Q: The target is an anti-sigma factor antagonist from Bacteria candidate phyla: MSTQLSIAFGESPDPAVKVVTLTGEMDEISLETLKNQMDPVLNDSAIKAVIFDLQNLSFINSKGIGYLVAVHTHLAKDHRKLLLARAQEAVMDVISLVGLTSIIPHFESPEKAFQGAL

The starting nanobody, numbered sequentially, is: QVQLQESGGGLVQAGGSLRLSCTASGRTYVIQAMGWFRQAPGKDREFVAAIIRSSGSTDNAGSVKGRFTISRDNAKNTVYLQMNSLKPEDTAVYYCAATNYNELREESSAKYWGQGTQVTVSS

Co-folded model of the target and the binder:
């Protein structure tokens, strides 16, 4: 069976901060769609921070982790931020085990992540 | 599982100092922040201080600002609370707390708790 990833752009109090809701599974199969939808956001210099809302993300593997690092690295070149919010326990365990939270902070809610982006 | 063990509590006269320690063990890689809360008799548990493990950034409650200093030793998975100029109002059970969030100010954000250590400040 193939995996699915749905991407939705959420509301934000500041247009320079993009909230992106990820629903489903993040792996090599689903990443192509995510990359295509994120490329305009990442290349828009008016966007200063991206928040991935992970509440509905049920799975992430090494390819998904690699994408998070790539987004962070791309944004950081221009002092822009990637932040994570409300990951489920299984996803958070993978992210924490590989040490990702030392460079990509994780927050309890998109609202708290927004405050961290300021 | 994460386990937190406090030490350093006790009885001290007003104006004195104490240093609390809290050591984390188990799956310590999940921890982004550690800190201290306290609960005085008849009161709700309140935030005291927190430190972000990766950056060393600190946050202190207004009531202890300038008197208490939180610090860390990541190699030992330990945080310290240096409490100076102690007042009778500081009498409470002090709880170590930890979270997998990049912020620890609200009690509800804490994922792991220690058993608590009593601090008593006599007048």
């Amino acid at each position: 069976m193939s995996t699915q990833l749905s991407i939705a752009f959420g509301e934000s109090p500041d247009p320079a901060v993009k909230v992106v809701t990820l629903t489903g599974e993040m792996d090599e199969i689903s990443l192509e769609t995510l990359k295509n939808q994120m490329d305009p956001v990442l290349n828009d210099s008016a966007i200063k921070a991206v928040i991935f809302d992970l509440q509905n993300l049920s799975f992430i593997n090494s390819k998904g982790i690699g994408y998070l690092v790539a987004v962070h690295t791309h944004l950081a070149k221009d002092h822009r931020k990637l932040l994570l919010a409300r990951a489920q326990e299984a996803v958070m365990d993978v992210i924490s085990l590989v040490g990702l939270t030392s460079i990509i902070p994780h927050f309890e809610s998109p609202e708290k992540a927004f405050q961290g982006a300021l | 599982q994460v386990q937190l063990q406090e030490s350093g509590g006790g009885l001290v006269q007003a104006g004195g100092s104490l240093r609390l320690s809290c050591t984390a063990s188990g799956r310590t890689y999940v921890i982004q922040a550690m800190g201290w809360f306290r609960q005085a008799p008849g009161k709700d548990r309140e935030f005291v201080a927190a430190i972000i493990r990766s950056s060393g950034s600190t946050d202190n409650a207004g009531s202890v600002k300038g008197r208490f200093t939180i610090s860390r030793d990541n190699a030992k998975n330990t945080v310290y609370l240096q409490m100076n100029s102690l007042k009778p109002e500081d009498t409470a059970v002090y709880y170590c707390a930890a979270t997998n969030y990049n912020e620890l100010r609200e009690e509800s954000s804490a994922k792991y708790w220690g058993q608590g250590t009593q601090v008593t400040v006599s007048s």

A: All structures and effects here are computed by comparing predicted interfaces, not measured.

Q: In round one, do the binder substitutions Ser54 to Gly, Tyr101 to Phe, Asn102 to Ser and Ser109 to Thr disrupt association with the target?

A: Yes, predicted association is severely disrupted. Phe101 keeps tyrosine's contacts, but Gly54 only grazes target Ser102, and binder Ser102 leaves target Phe107. Hydrogen bonds from binder Tyr29 and Asn100 to target Asp93 and His106 also vanish. No substitution can be blamed alone.

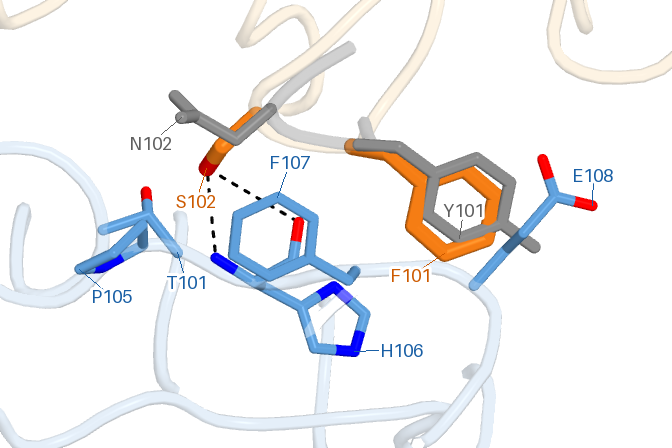
Asn102 to Ser and Tyr101 to Phe near target Pro105, His106 and Phe107, with old side chains gray, new ones orange and target residues blue. The close-ups each come from a single predicted structure, whose polar contacts are dashed; only those that persist from model to model count as bonds in the text.

Q: Will Arg27 to His and Asn102 to Met let the binder engage more strongly?

A: No, far less strongly in the prediction, with no reliable pose. Mostly uncharged histidine is a poor replacement in Arg27's salt bridge to target Asp93, and methionine may crowd the parent's backbone pairing with target His106.

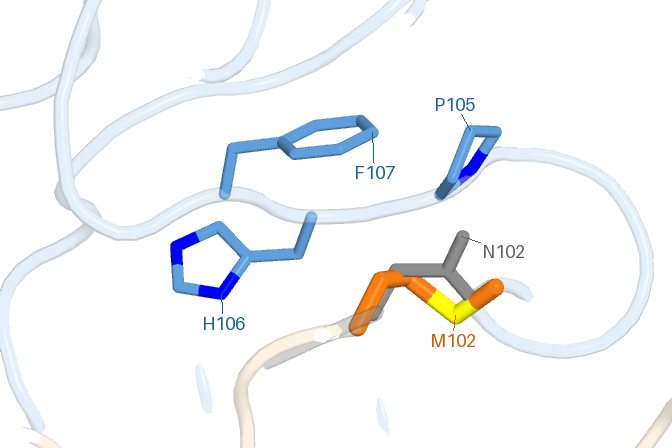
Asn102 to Met beside target Pro105, His106 and Phe107.

Q: Say what Arg27 to Ser and Ser109 to Thr do to the interaction.

A: They greatly loosen the predicted interaction, leaving the pose uncertain. Threonine keeps serine's hydrogen bonds to target Glu108 and Lys112 in round one, so the likelier cause is losing Arg27's charge.

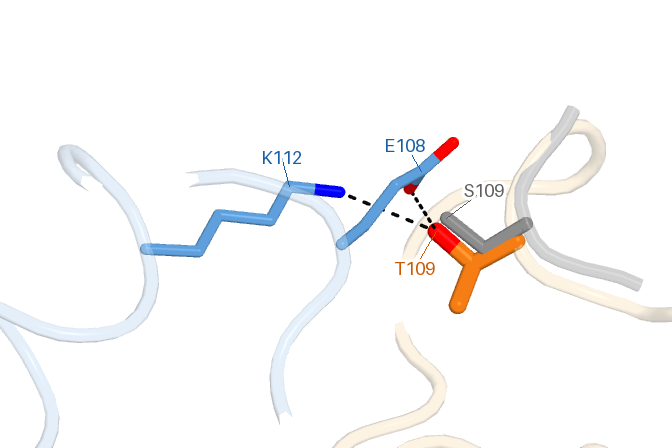
Ser109 to Thr beside target Glu108 and Lys112.

Q: Do Tyr29 to Gln, Asn102 to Thr and Ser109 to Thr disrupt association?

A: Yes, badly, according to the model, which finds no convincing placement. Tyr29 in the parent lies against target Ser96 and Leu97, where polar glutamine may pack poorly. Branched Thr102 could also disturb the backbone pairing.

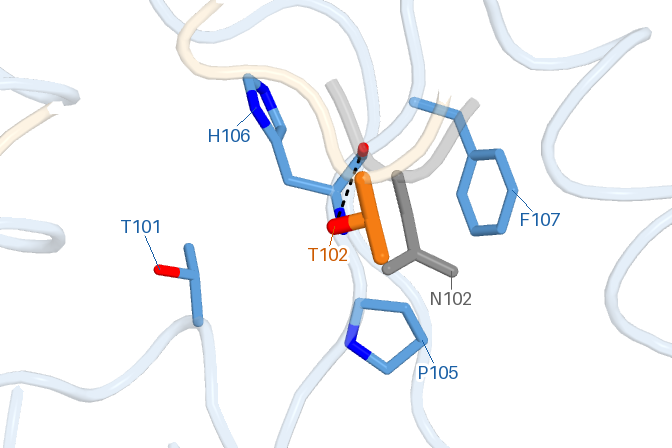
Asn102 to Thr near target Pro105, His106 and Phe107.

Q: Will Asn100 to His and Glu103 to Gly strengthen engagement?

A: No, predicted engagement is about as strong. Position 100 trades a backbone hydrogen bond with target His106 for packing against target Met92, and Glu103 has only a glancing contact with target Lys112 to lose. The parent sequence stays.

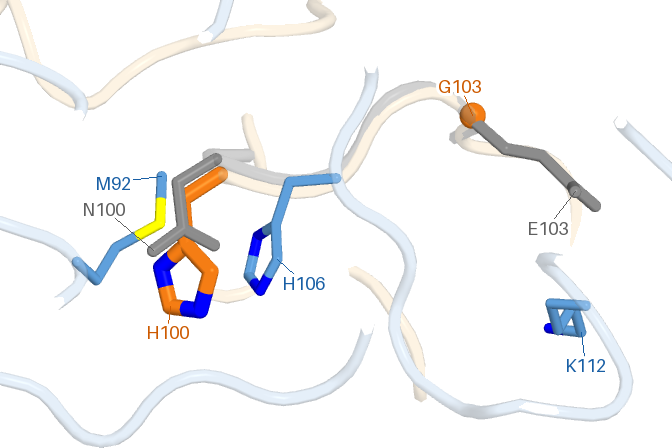
Asn100 to His and Glu103 to Gly with target Met92, His106 and Lys112.

Q: What do Tyr29 to Ser, Val30 to Ser, Asn102 to Asp and Ser109 to Arg do?

A: They loosen the modelled interaction sharply, and no dependable pose emerges. The serines remove nonpolar bulk facing the target helix around Ser96, while Arg109 may be repelled by target Lys112.

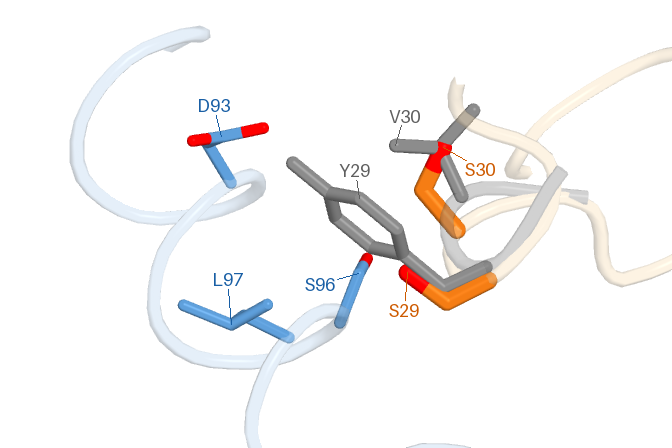
Tyr29 to Ser and Val30 to Ser, overlaid on the parent's pose near target Asp93, Ser96 and Leu97.

Q: Do Tyr29 to Lys, Tyr101 to Gln and Ser108 to Lys disrupt association?

A: Yes, predicted association falls steeply, with no settled pose. Two packing rings disappear, which plausibly matters: Tyr29 against the target helix, and Tyr101 against target His106, Phe107 and Glu108.

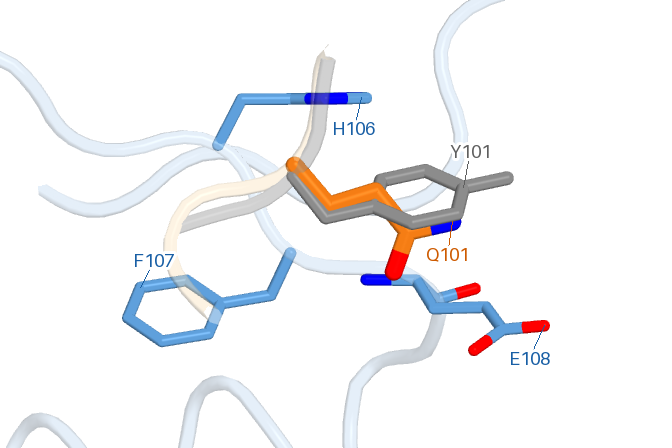
Tyr101 to Gln, overlaid on the parent's pose beside target His106, Phe107 and Glu108.

Q: Will Val30 to Arg, Ser109 to Asn and Lys111 to Arg strengthen engagement?

A: No, expected engagement is much weaker and the placement doubtful. Val30 only brushes target Asp93 and Ser96, and Lys111 makes no lasting contact. Arg30 may fit poorly, or Asn109 may spoil serine's hydrogen bonds.

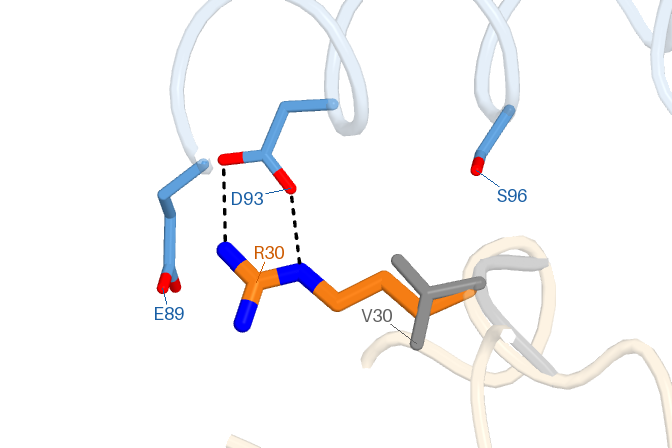
Val30 to Arg near target Glu89, Asp93 and Ser96.

Q: Say what Ser54 to Tyr, Asn100 to His and Ser109 to Phe do.

A: They greatly loosen the computed interaction, leaving no trustworthy pose. His100 is tolerated in round five, so suspicion falls on the large rings replacing serines beside target Ser102 and Glu108.

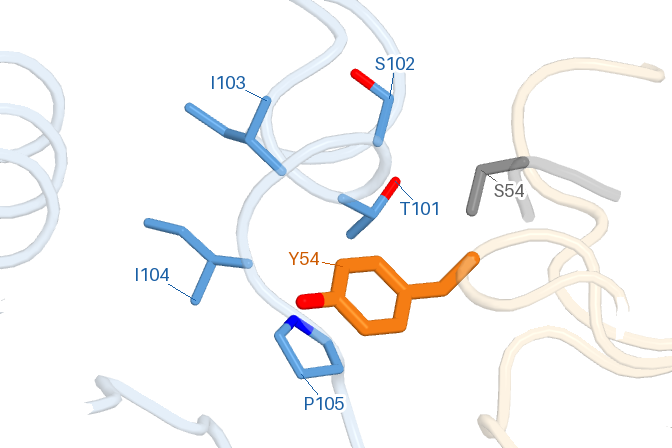
Ser54 to Tyr beside target Thr101 through Pro105.

Q: Do Arg27 to Lys, Tyr29 to Arg and Val30 to Pro disrupt association?

A: Yes, the model predicts severe disruption and cannot place the binder reliably. Despite the positive charges offered to target Asp93, tyrosine's ring is gone and proline may distort the loop.

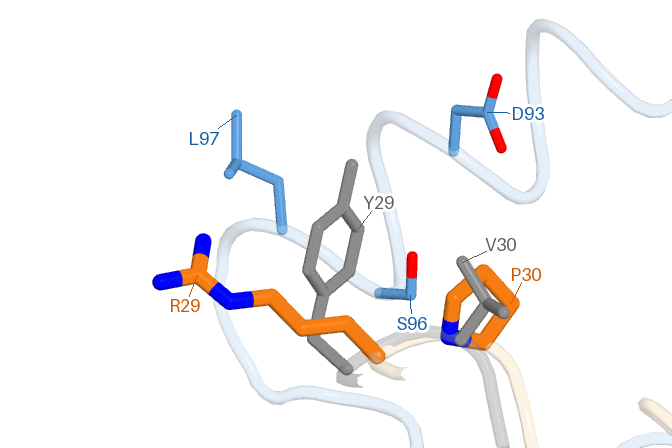
Tyr29 to Arg and Val30 to Pro near target Asp93, Ser96 and Leu97.

Q: Will Tyr29 to Met and Ser54 to Ile strengthen engagement?

A: Yes, predicted engagement is stronger. Met29 loses the hydrogen bond to target Asp93 but still packs against Ser96 and Leu97, and its backbone bonds to target Thr101. Ile54 extends serine's contact from target Ser102 through Pro105, suggesting this loop suits a nonpolar partner. Binder Gln32 gains hydrogen bonds to the target backbone, though Ser109 loses its bond to target Lys112. This becomes the parent sequence.

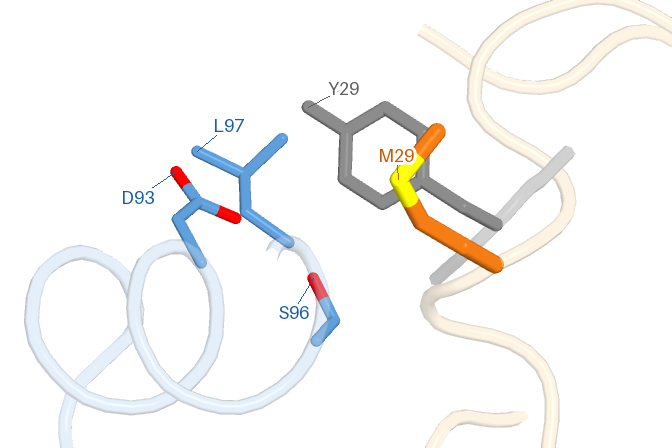
Tyr29 to Met beside target Asp93, Ser96 and Leu97.

Q: What do Arg27 to Phe, Tyr101 to Met, Asn102 to Asp and Ser109 to Tyr do?

A: They loosen the predicted interaction drastically, leaving the pose unresolved. Arg27 only skims target Asp93 in this parent, so the damage may lie where the other three meet target Pro105 through Glu108.

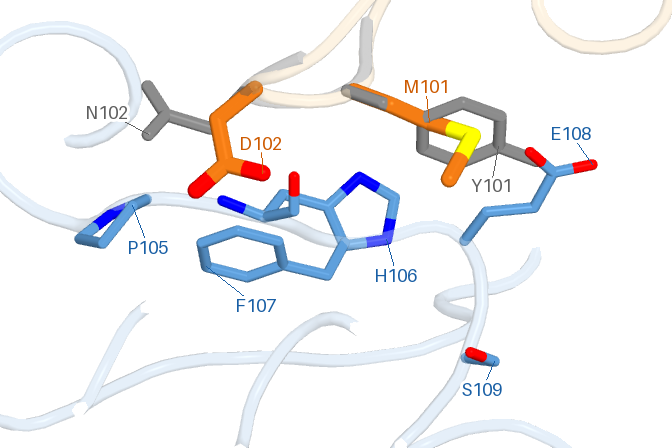
Asn102 to Asp and Tyr101 to Met, overlaid on the parent's pose near target Pro105 through Glu108.

Q: Do Val30 to Ile, Asn100 to Phe and Lys111 to Arg disrupt association?

A: No, predicted association is promoted. Ile30 reaches beyond target Ser96 to Met92 and Asp93. Phe100 keeps the backbone bond to target His106 and packs against it and Glu89, which also gains a hydrogen bond from binder Tyr112. Arg111 makes no stable contact here, so fuller nonpolar packing is the likelier explanation. All three enter the parent sequence.

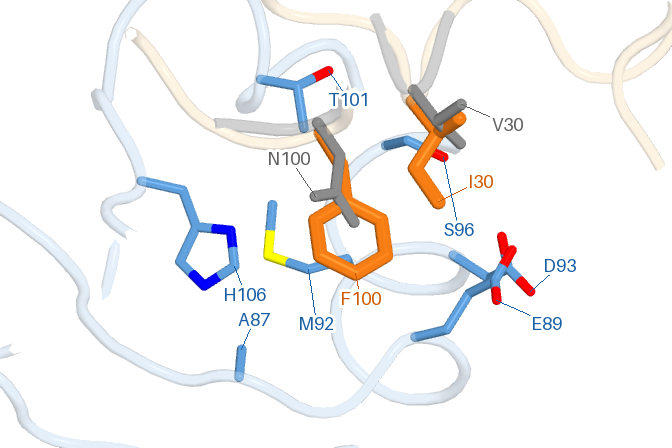
Val30 to Ile and Asn100 to Phe near target Glu89, Met92, Ser96 and His106.

Q: Will Met29 to Ser, Ile30 to Arg and Phe100 to Lys strengthen engagement?

A: No, modelled engagement is far weaker. Arg30 forms salt bridges with target Glu89 and Asp93, and Lys100 with Glu89, but the packing of Ile30 and Phe100 and the hydrogen bond from Tyr112 are lost. Charge pairing apparently cannot replace a close nonpolar fit here.

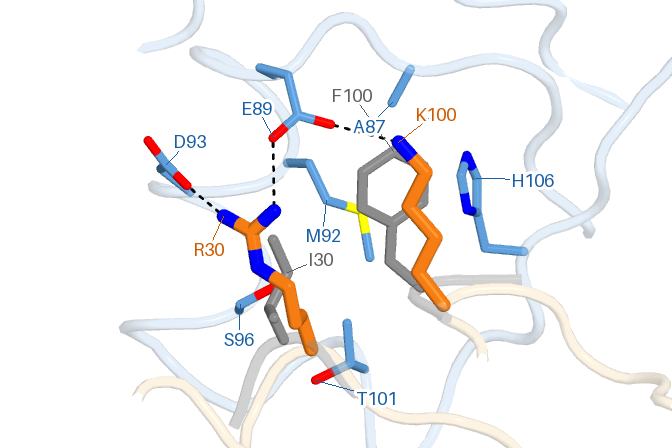
Ile30 to Arg and Phe100 to Lys near target Glu89, Met92 and Asp93.

Q: Say what Ala33 to Ser, Met34 to Trp, Glu103 to Asp and Leu104 to Ile do.

A: They tighten the predicted interaction, although none of the new residues steadily touches the target and Glu103's salt bridge to target Lys112 disappears. Binder Gln32 and Ile54 gain packing against target Thr101, and Arg53 against target Ser102. The loops may settle differently, but the contacts do not establish the cause. This becomes the parent sequence.

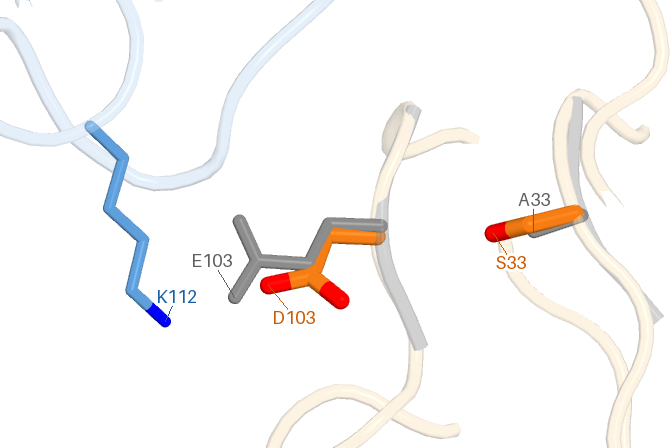
Glu103 to Asp and Ala33 to Ser, with target Lys112.

Q: Do Arg53 to Tyr, Tyr101 to Arg and Ser108 to Gly disrupt association?

A: Yes, heavily, in a prediction with no credible pose. Arginine may be unable to reproduce Tyr101's packing along target His106 and Phe107, and Arg53's contact with target Ser102 is also at stake.

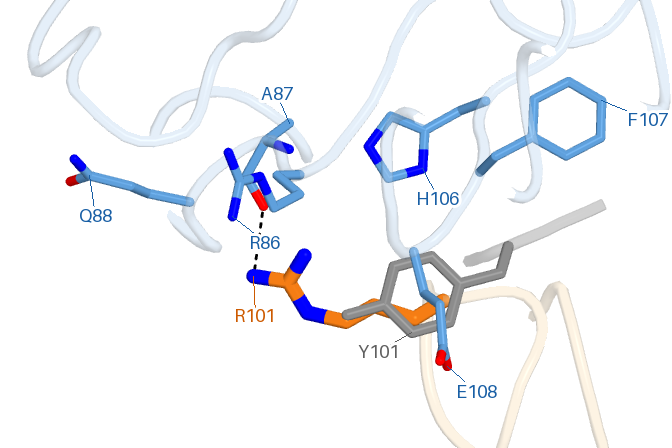
Tyr101 to Arg near target His106, Phe107 and Glu108.

Q: Will Ile54 to Val, Phe100 to Leu, Tyr101 to Arg and Ser108 to Arg strengthen engagement?

A: No, predicted engagement is much weaker and the pose unclear. Valine offers less surface to target Thr101 through Pro105, and both rings beside target His106 are removed, probably thinning the packing.

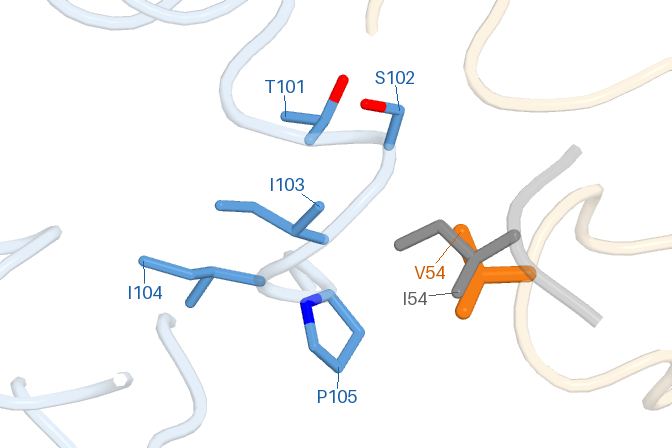
Ile54 to Val beside target Thr101 through Pro105.

Q: Which design comes out best?

A: The design from round fifteen, which keeps the substitutions of rounds eleven and thirteen, has a confident modelled interface and is predicted to bind far better than the start: QVQLQESGGGLVQAGGSLRLSCTASGRTMIIQSWGWFRQAPGKDREFVAAIIRISGSTDNAGSVKGRFTISRDNAKNTVYLQMNSLKPEDTAVYYCAATFYNDIREESSARYWGQGTQVTVSS

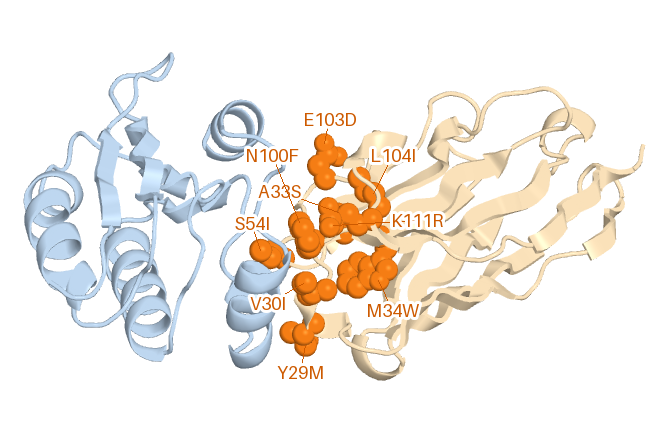
The final complex, with the target pale blue, the binder pale orange and changed side chains as orange spheres.

Q: What does this target want from a binder?

A: The predictions favor nonpolar packing supported by backbone hydrogen bonds. Binder Met29 and Ile30 face the target helix around Met92 and Ser96, while Ile54 covers target Thr101 through Pro105. Aromatic Phe100 and Tyr101 sit against target His106, and polar Gln32 and Asn102 bond to the target backbone. Small Ser109 bonds to target Glu108. In the final model, binder Arg27, Glu106 and Arg111 form salt bridges with target Asp93, Lys112 and Glu89, respectively.

The predictions disfavor charged or small polar residues at binder positions 29 and 30, losing the ring at 101, bulk at 109, and replacing Arg27 or Asn102. Every substitution comes in a group, so these preferences are inferences.